# Tuning a minibinder against FlbT, swap by swap

FlbT is a repressor of flagellar biosynthesis, here from Rhodobacterales. The sequence used may be just one domain of the protein.

Target sequence: MGLRIRLKSGERVILNGCVIRNVGGSRMDIEVENRSDVLRGDEIISKKDACTPVRGIAHAIQHALASRDHREELLPHISSSLNAIEAVLNPVVAPAIEAVRDCINKEDYYGALKSLGPLLAREAQLLRLAAPSGAAPGVAA

The binder is a helical miniprotein of 69 residues.

Starting design: DIEEELEAYAELLIRSVAGNEKQAREMLKLLREARALFKAQGGSPREYVAIVRAVLARAIRRRRRRSSQ

Backbone model:
Amino acid sequence: MGLRIRLKSGERVILNGCVIRNVGGSRMDIEVENRSDVLRGDEIISKKDACTPVRGIAHAIQHALASRDHREELLPHISSSLNAIEAVLNPVVAPAIEAVRDCINKEDYYGALKSLGPLLAREAQLLRLAAPSGAAPGVAA
Amino acid sequence: DIEEELEAYAELLIRSVAGNEKQAREMLKLLREARALFKAQGGSPREYVAIVRAVLARAIRRRRRRSSQ
């Protein structure tokens, strides 16, 4: 049984590192009939949403998944960014950081993105904790 | 200690949103000066970090607009 993917007009999926966008005017349904690495629209981090350190790491790994040509420049950046996060976040996330590193060493960028979950959750917790009581996320002036 | 973690994270976030190293240093200097004044007035560490987060959220929103263009 394959994996069904629904793409609204303009939505993207990353399939085995290939970035596919529905350029038509209506929804399309496709089926991936064999084992594949799939990142759906809600799993894809946009450049504008990559403004925080851990989301920036996720976006960089996503880029490495999509393009072999940029890996040589992206990987040192990802490694440096992981080191910076490790120095500031609670050690409880250390197993997740090592899981990300292990995946990158195996060139499993899809697995690396999935392993970032605990770091993304910790970052969101810190940002929520800093929010003023009763204020909308992201703070207005 | 969650407050220490949050302060260290705030500094990392400033470096992520700043457009260059000089801008990051200026923002960090202003943040440290505001911290010193706030603590001299008896404010709690959590209230200080909430103010820091509010200032940073404005910078993040500004950066998102530039990234969308």

The site on FlbT is mostly helical. It includes a nonpolar patch around P53, I85, V88 and L126, the charged R122 and E123, a stretch from K47 to T52, and an alanine-rich region from A130 onward. At the start, the binder's helix 1 lies along the nonpolar patch, while its helix 3 reaches the target's K48, C51 and A130.

Every structure and outcome here is computed, and nothing has been measured. Each step is compared with the baseline, the best design up to that point, and every swap is in the binder.

## Step 1: I2->D, L13->M, V49->L and R63->Y

What comes of changing helices 1 and 3 together?

Result: The variant scores above the start and becomes the baseline. Binder position 2 trades packing on the target's L129 for a salt bridge with R122, and M13 keeps the target's T52 while adding P53. L49, like the valine before it, has no lasting contact.

The binder's R63 packs on C51, whereas Y63 also lies against K48 and A50 and hydrogen-bonds to the backbone of K47 and A50. A neutral ring plausibly suits this lysine-bearing stretch better than a positive charge, though no swap can claim the gain alone.

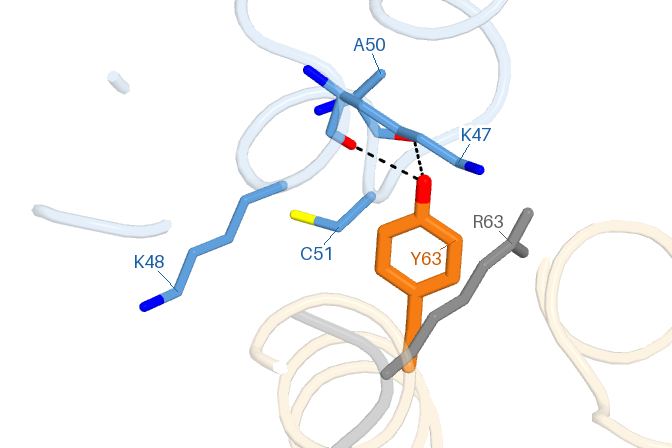
R63->Y beside the target's K47, K48, A50 and C51, with the old side chain gray, the new one orange and target residues blue. Throughout, dashed lines are the polar contacts of just the one model drawn; a bond that most other predictions lack is treated as absent in the text.

## Step 2: A8->H and L56->I

How do a ring at position 8 and a rearranged branch at 56 fare?

Result: Computed binding holds about level, so the baseline stays. H8 rests on the target's V88 just as alanine does. Position 56 only grazes A130 as leucine, and L127 and A130 as isoleucine.

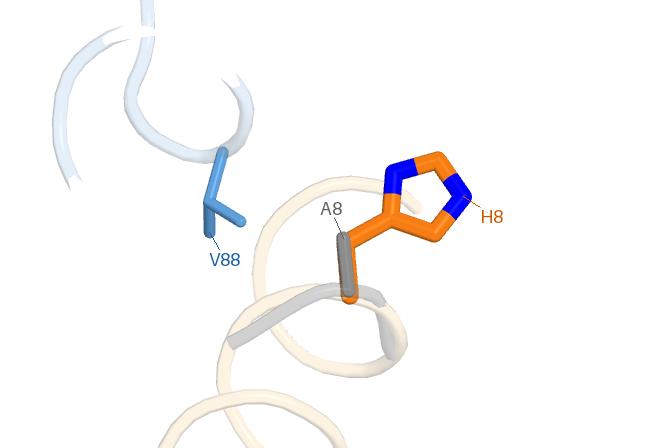
A8->H beside the target's V88.

## Step 3: L6->T, A8->Q, L12->R and Y63->K

What happens when these interface positions become more polar?

Result: The variant scores far below the baseline and is dropped. No reliable pose emerges, so only the old contacts offer clues. The binder's L6 and A8 cover L126 and V88, and its L12 sits among P53, A84, I85 and V88, where a charge would be costly to bury. K63 also replaces a ring with a positive charge near the target's lysines. Any of these could contribute.

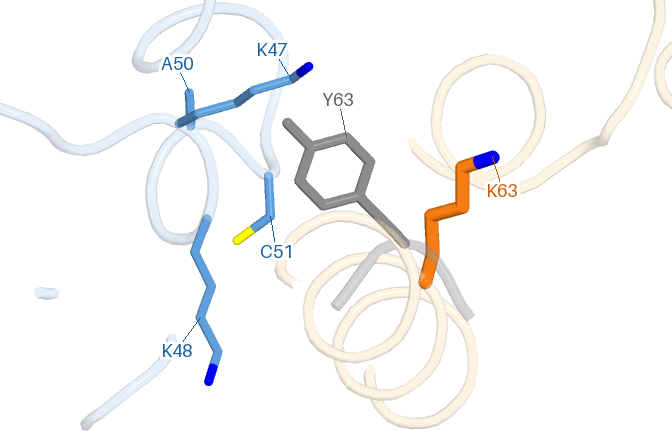
Y63->K, laid onto the baseline's pose, with the target's K47, K48, A50 and C51.

## Step 4: F38->Y

Does an added hydroxyl on helix 2 matter?

Result: The swap is predicted to be helpful, and Y38 joins the baseline. Neither ring makes steady contact with FlbT, so the contacts do not explain the gain.

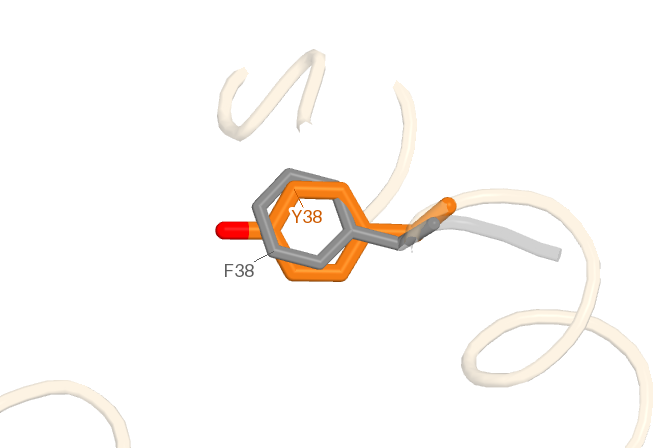
F38->Y, with the old binder laid onto the new pose and no target residue close enough to draw.

## Step 5: E5->M, M13->F, V17->F and S67->D

What do a more hydrophobic helix 1 and an acid at position 67 bring?

Result: Computed binding goes down, and the baseline stands. M5 still packs around the target's L89 and L126, but cannot make glutamate's salt bridge to R122 and loses the hydrogen bond to the N90 backbone. F13 gives up L127, F17 loses valine's contact with C51, and D67, like serine, only brushes the target. The binder's Y63 also loses part of its hold on the K47 to A50 stretch. The blame may be shared.

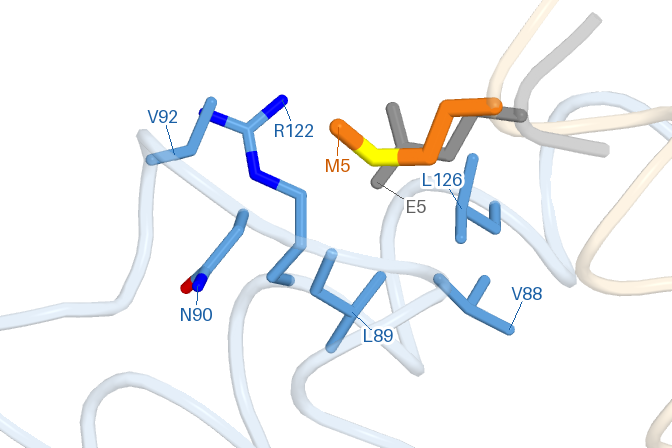
E5->M among the target's V88, L89, N90, V92, R122 and L126.

## Step 6: E5->M, L12->M, R46->M and R53->L

How does this set of methionines and a leucine compare?

Result: It is predicted to bind much worse and is discarded. The complex cannot be modelled with confidence. The swaps remove E5's polar links, alter L12 in the nonpolar patch, and shorten binder residue 53, which lies along the target's A130, A131 and P132. R46 has no steady contact to lose. E5->M appears in the previous step too, making it a suspect, but it is not tested alone.

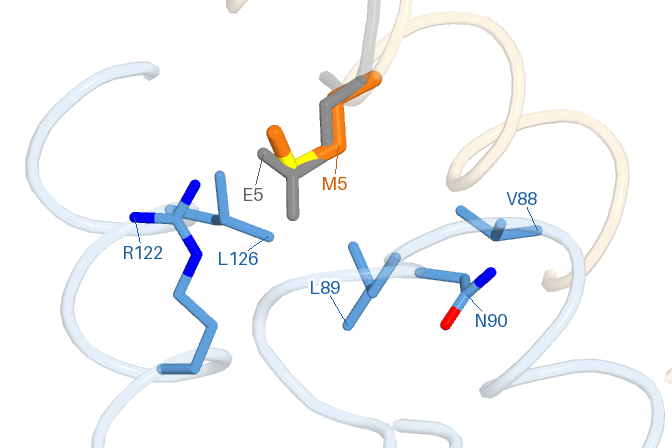
E5->M with the target's V88, L89, N90, R122 and L126.

## Step 7: R53->Y

What does an aromatic ring do at binder position 53?

Result: Computed binding goes up, and Y53 is carried forward. Tyrosine keeps arginine's contacts with the target's A130, A131 and P132 and adds V139. These residues offer no charged partner for arginine, so a broad, flat ring probably covers them better.

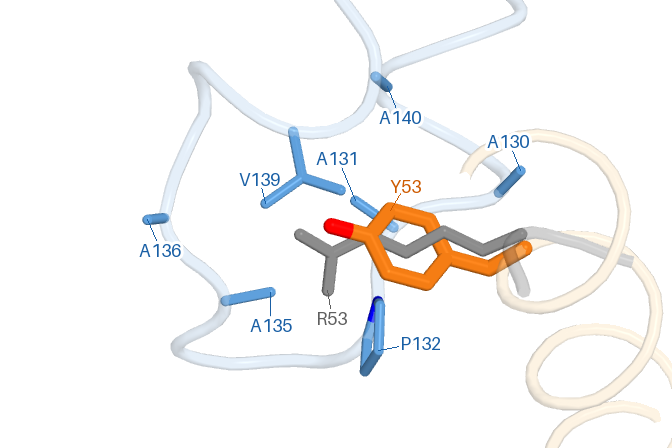
R53->Y near the target's A130, A131, P132, A135, A136, V139 and A140.

## Step 8: S16->H

What changes with a larger polar residue at position 16?

Result: The design scores about even with the baseline, and serine stays. S16 hardly reaches the target's P53, while H16 packs on C51, T52 and P53 and hydrogen-bonds to the backbone of A50 and T52. The extra contacts bring no predicted gain, perhaps because burying polar groups has its own cost.

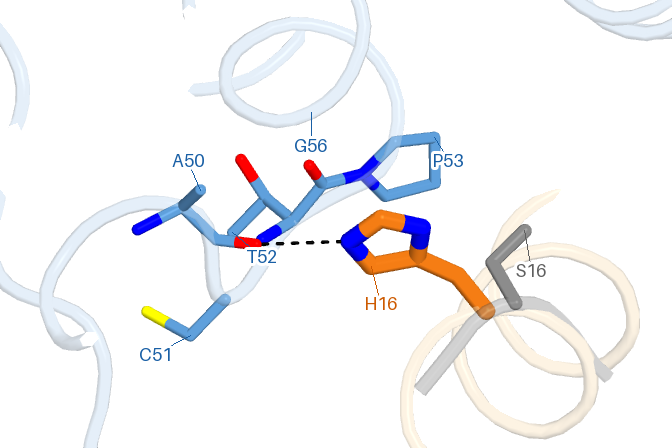
S16->H beside the target's A50, C51, T52, P53 and G56.

## Step 9: Q41->E

Does a negative charge here on helix 2 make a difference?

Result: The swap is predicted to be harmless, but with no gain it is left out. Neither glutamine nor glutamate engages the target steadily.

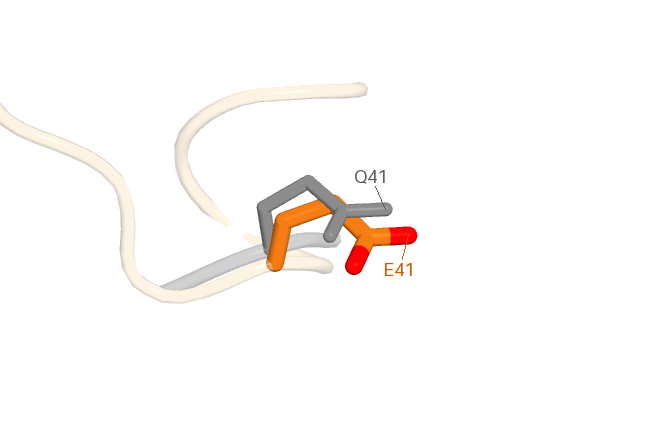
Q41->E, with no target residue near enough to draw.

## Step 10: L30->E and S67->A

What follows from an acid in helix 2 and an alanine in helix 3?

Result: The pair is predicted to bind better and enters the baseline. S67 packs on the target's K48, and A67 reaches K47 as well. Alanine favors helices and may sit well against the nonpolar stems of these lysines. Position 30 has no steady target contact in either form, but an indirect contribution cannot be excluded.

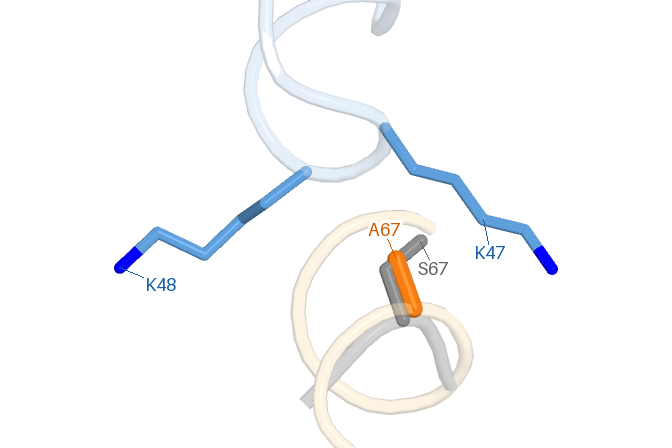
S67->A beside the target's K47 and K48.

## Step 11: L12->K, A57->G, Y63->F and R64->K

How does a lysine in helix 1 combine with these helix 3 swaps?

Result: Computed binding falls sharply, and none of the swaps is kept. There is no trustworthy pose to inspect. K12 would put a charge in the nonpolar patch, and F63 lacks tyrosine's hydrogen-bonding hydroxyl. Glycine may loosen the helix where A57 skims the target's V139, and K64 changes a residue resting on K48. These effects cannot be separated.

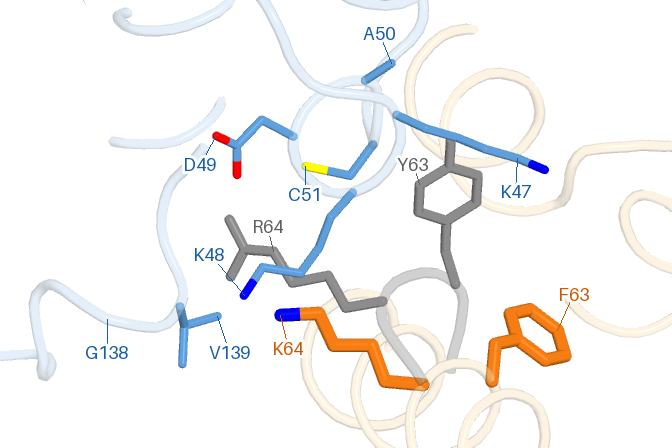
R64->K and Y63->F, laid onto the baseline's pose, with the target's K47 to C51, G138 and V139.

## Step 12: A8->G and Y9->L

What happens when neighbors in helix 1 both shrink?

Result: The pair scores below the baseline and is set aside. G8 only grazes the target's V88, which alanine packs against. L9 retains P53, E123, L126 and L127, but loses tyrosine's reach to I85 and V88 and its hydrogen bond to E123. The binder's Y63 also loses its bond to the A50 backbone.

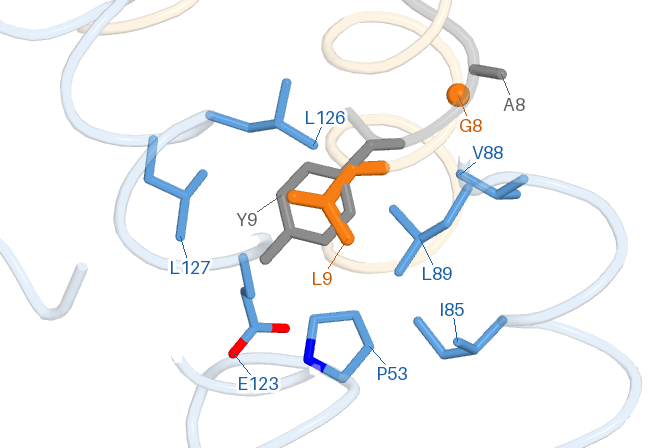
Y9->L and A8->G near the target's P53, I85, V88, L89, E123, L126 and L127.

## Step 13: E4->R

Does reversing a charge on helix 1 matter?

Result: Predicted binding is essentially unchanged, so E4 remains. Neither side chain has a steady partner on FlbT. The binder's L12 slips off V88, with no evident cost.

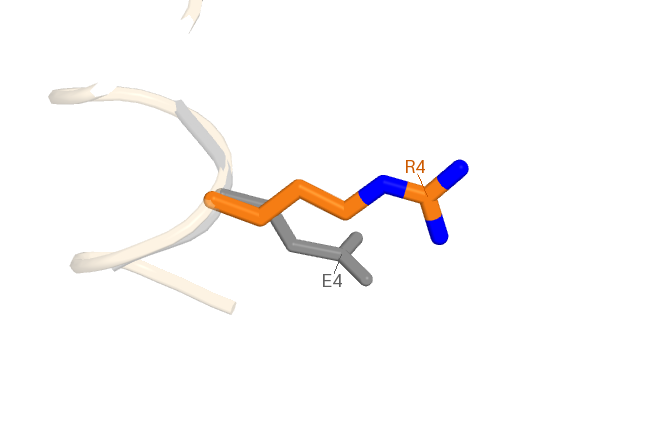
E4->R, with no target residue within drawing range.

## Step 14: M27->L and L37->A

What about trimming hydrophobic residues in helix 2?

Result: The variant scores level with the baseline and is not adopted. Both positions lack steady target contacts before and after, which fits the neutral outcome.

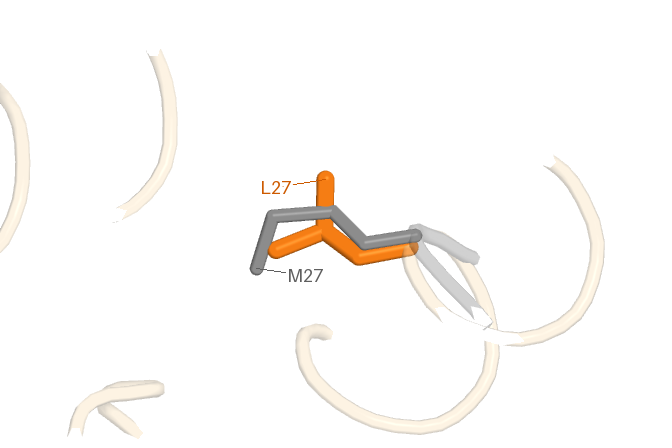
M27->L, with no target residue close enough to show.

## Step 15: Y9->L

What does this swap do alone?

Result: It is predicted to be roughly harmless, and Y9 stays. Leucine loses the target's I85 and the hydrogen bond to E123, but still packs on P53, V88, E123, L126 and L127. That bond therefore looks dispensable. The drop in step 12 probably comes from G8, alone or combined with L9, since glycine removes a packing surface and tends to destabilize helices.

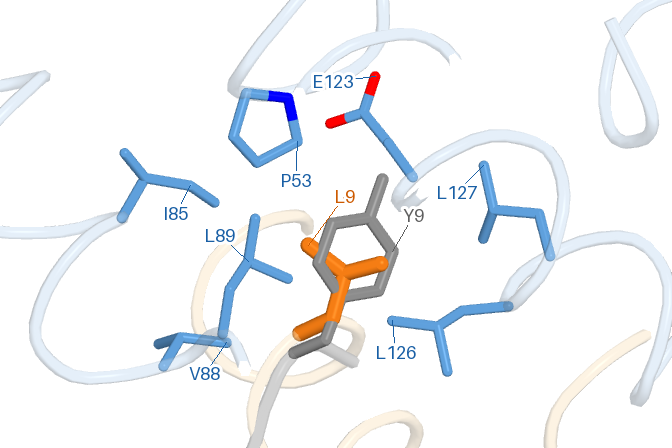
Y9->L among the target's P53, I85, V88, L89, E123, L126 and L127.

## Step 16: A8->E, L49->A, V52->A and Y63->A

How do an acid at position 8 and alanines along helix 3 fare?

Result: The design is predicted to bind far worse, and the baseline holds. A63 merely brushes the target's C51, giving up tyrosine's packing and backbone hydrogen bonds. E8 makes only glancing contact with the nonpolar V88. The binder's L49 and V52 touch FlbT only lightly near A130, and their alanine replacements do even less. Losing Y63 is the most visible change, though it is not isolated.

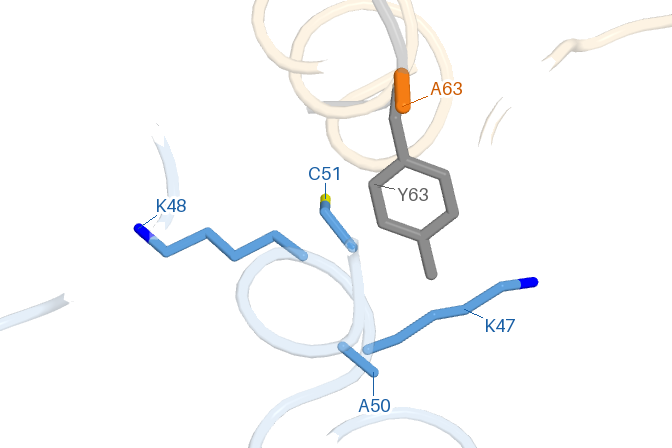
Y63->A beside the target's K47, K48, A50 and C51.

## The final design

The best design is the baseline from step 10, carrying I2->D, L13->M, L30->E, F38->Y, V49->L, R53->Y, R63->Y and S67->A. It scores far above the start, and its interface is modelled with confidence.

Final sequence: DDEEELEAYAELMIRSVAGNEKQAREMLKELREARALYKAQGGSPREYLAIVYAVLARAIRRYRRRASQ

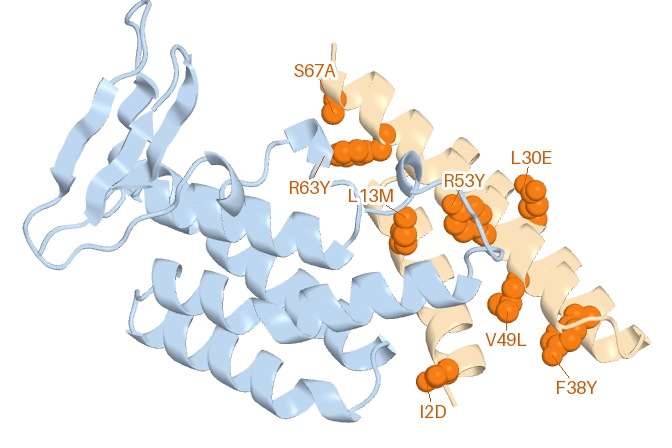
The whole final complex, with the target pale blue, the binder pale orange and side chains that differ from the start as orange spheres.

## What FlbT wants from a binder

On helix 1, the predictions favor nonpolar packing flanked by acids. The binder's L6, A8, Y9, L12 and M13 cover the patch around the target's P53, V88 and L126, while D2 and E5 pair with R122. Position 9 accepts tyrosine or leucine, and position 8 appears to tolerate histidine.

On helix 3, they favor tyrosine at binder position 53, against the target's A130 to P132 and V139, and at 63, along K47 to C51. The binder's I60, R64 and A67 complete that second contact area. Y38 is also favored, for reasons the interface does not reveal.

The predictions argue against glycine at binder position 8, methionine at 5, and replacing L12 or Y63, especially with a positive charge. Each of these was tried only alongside other swaps, so they are cautions whose individual costs remain unknown.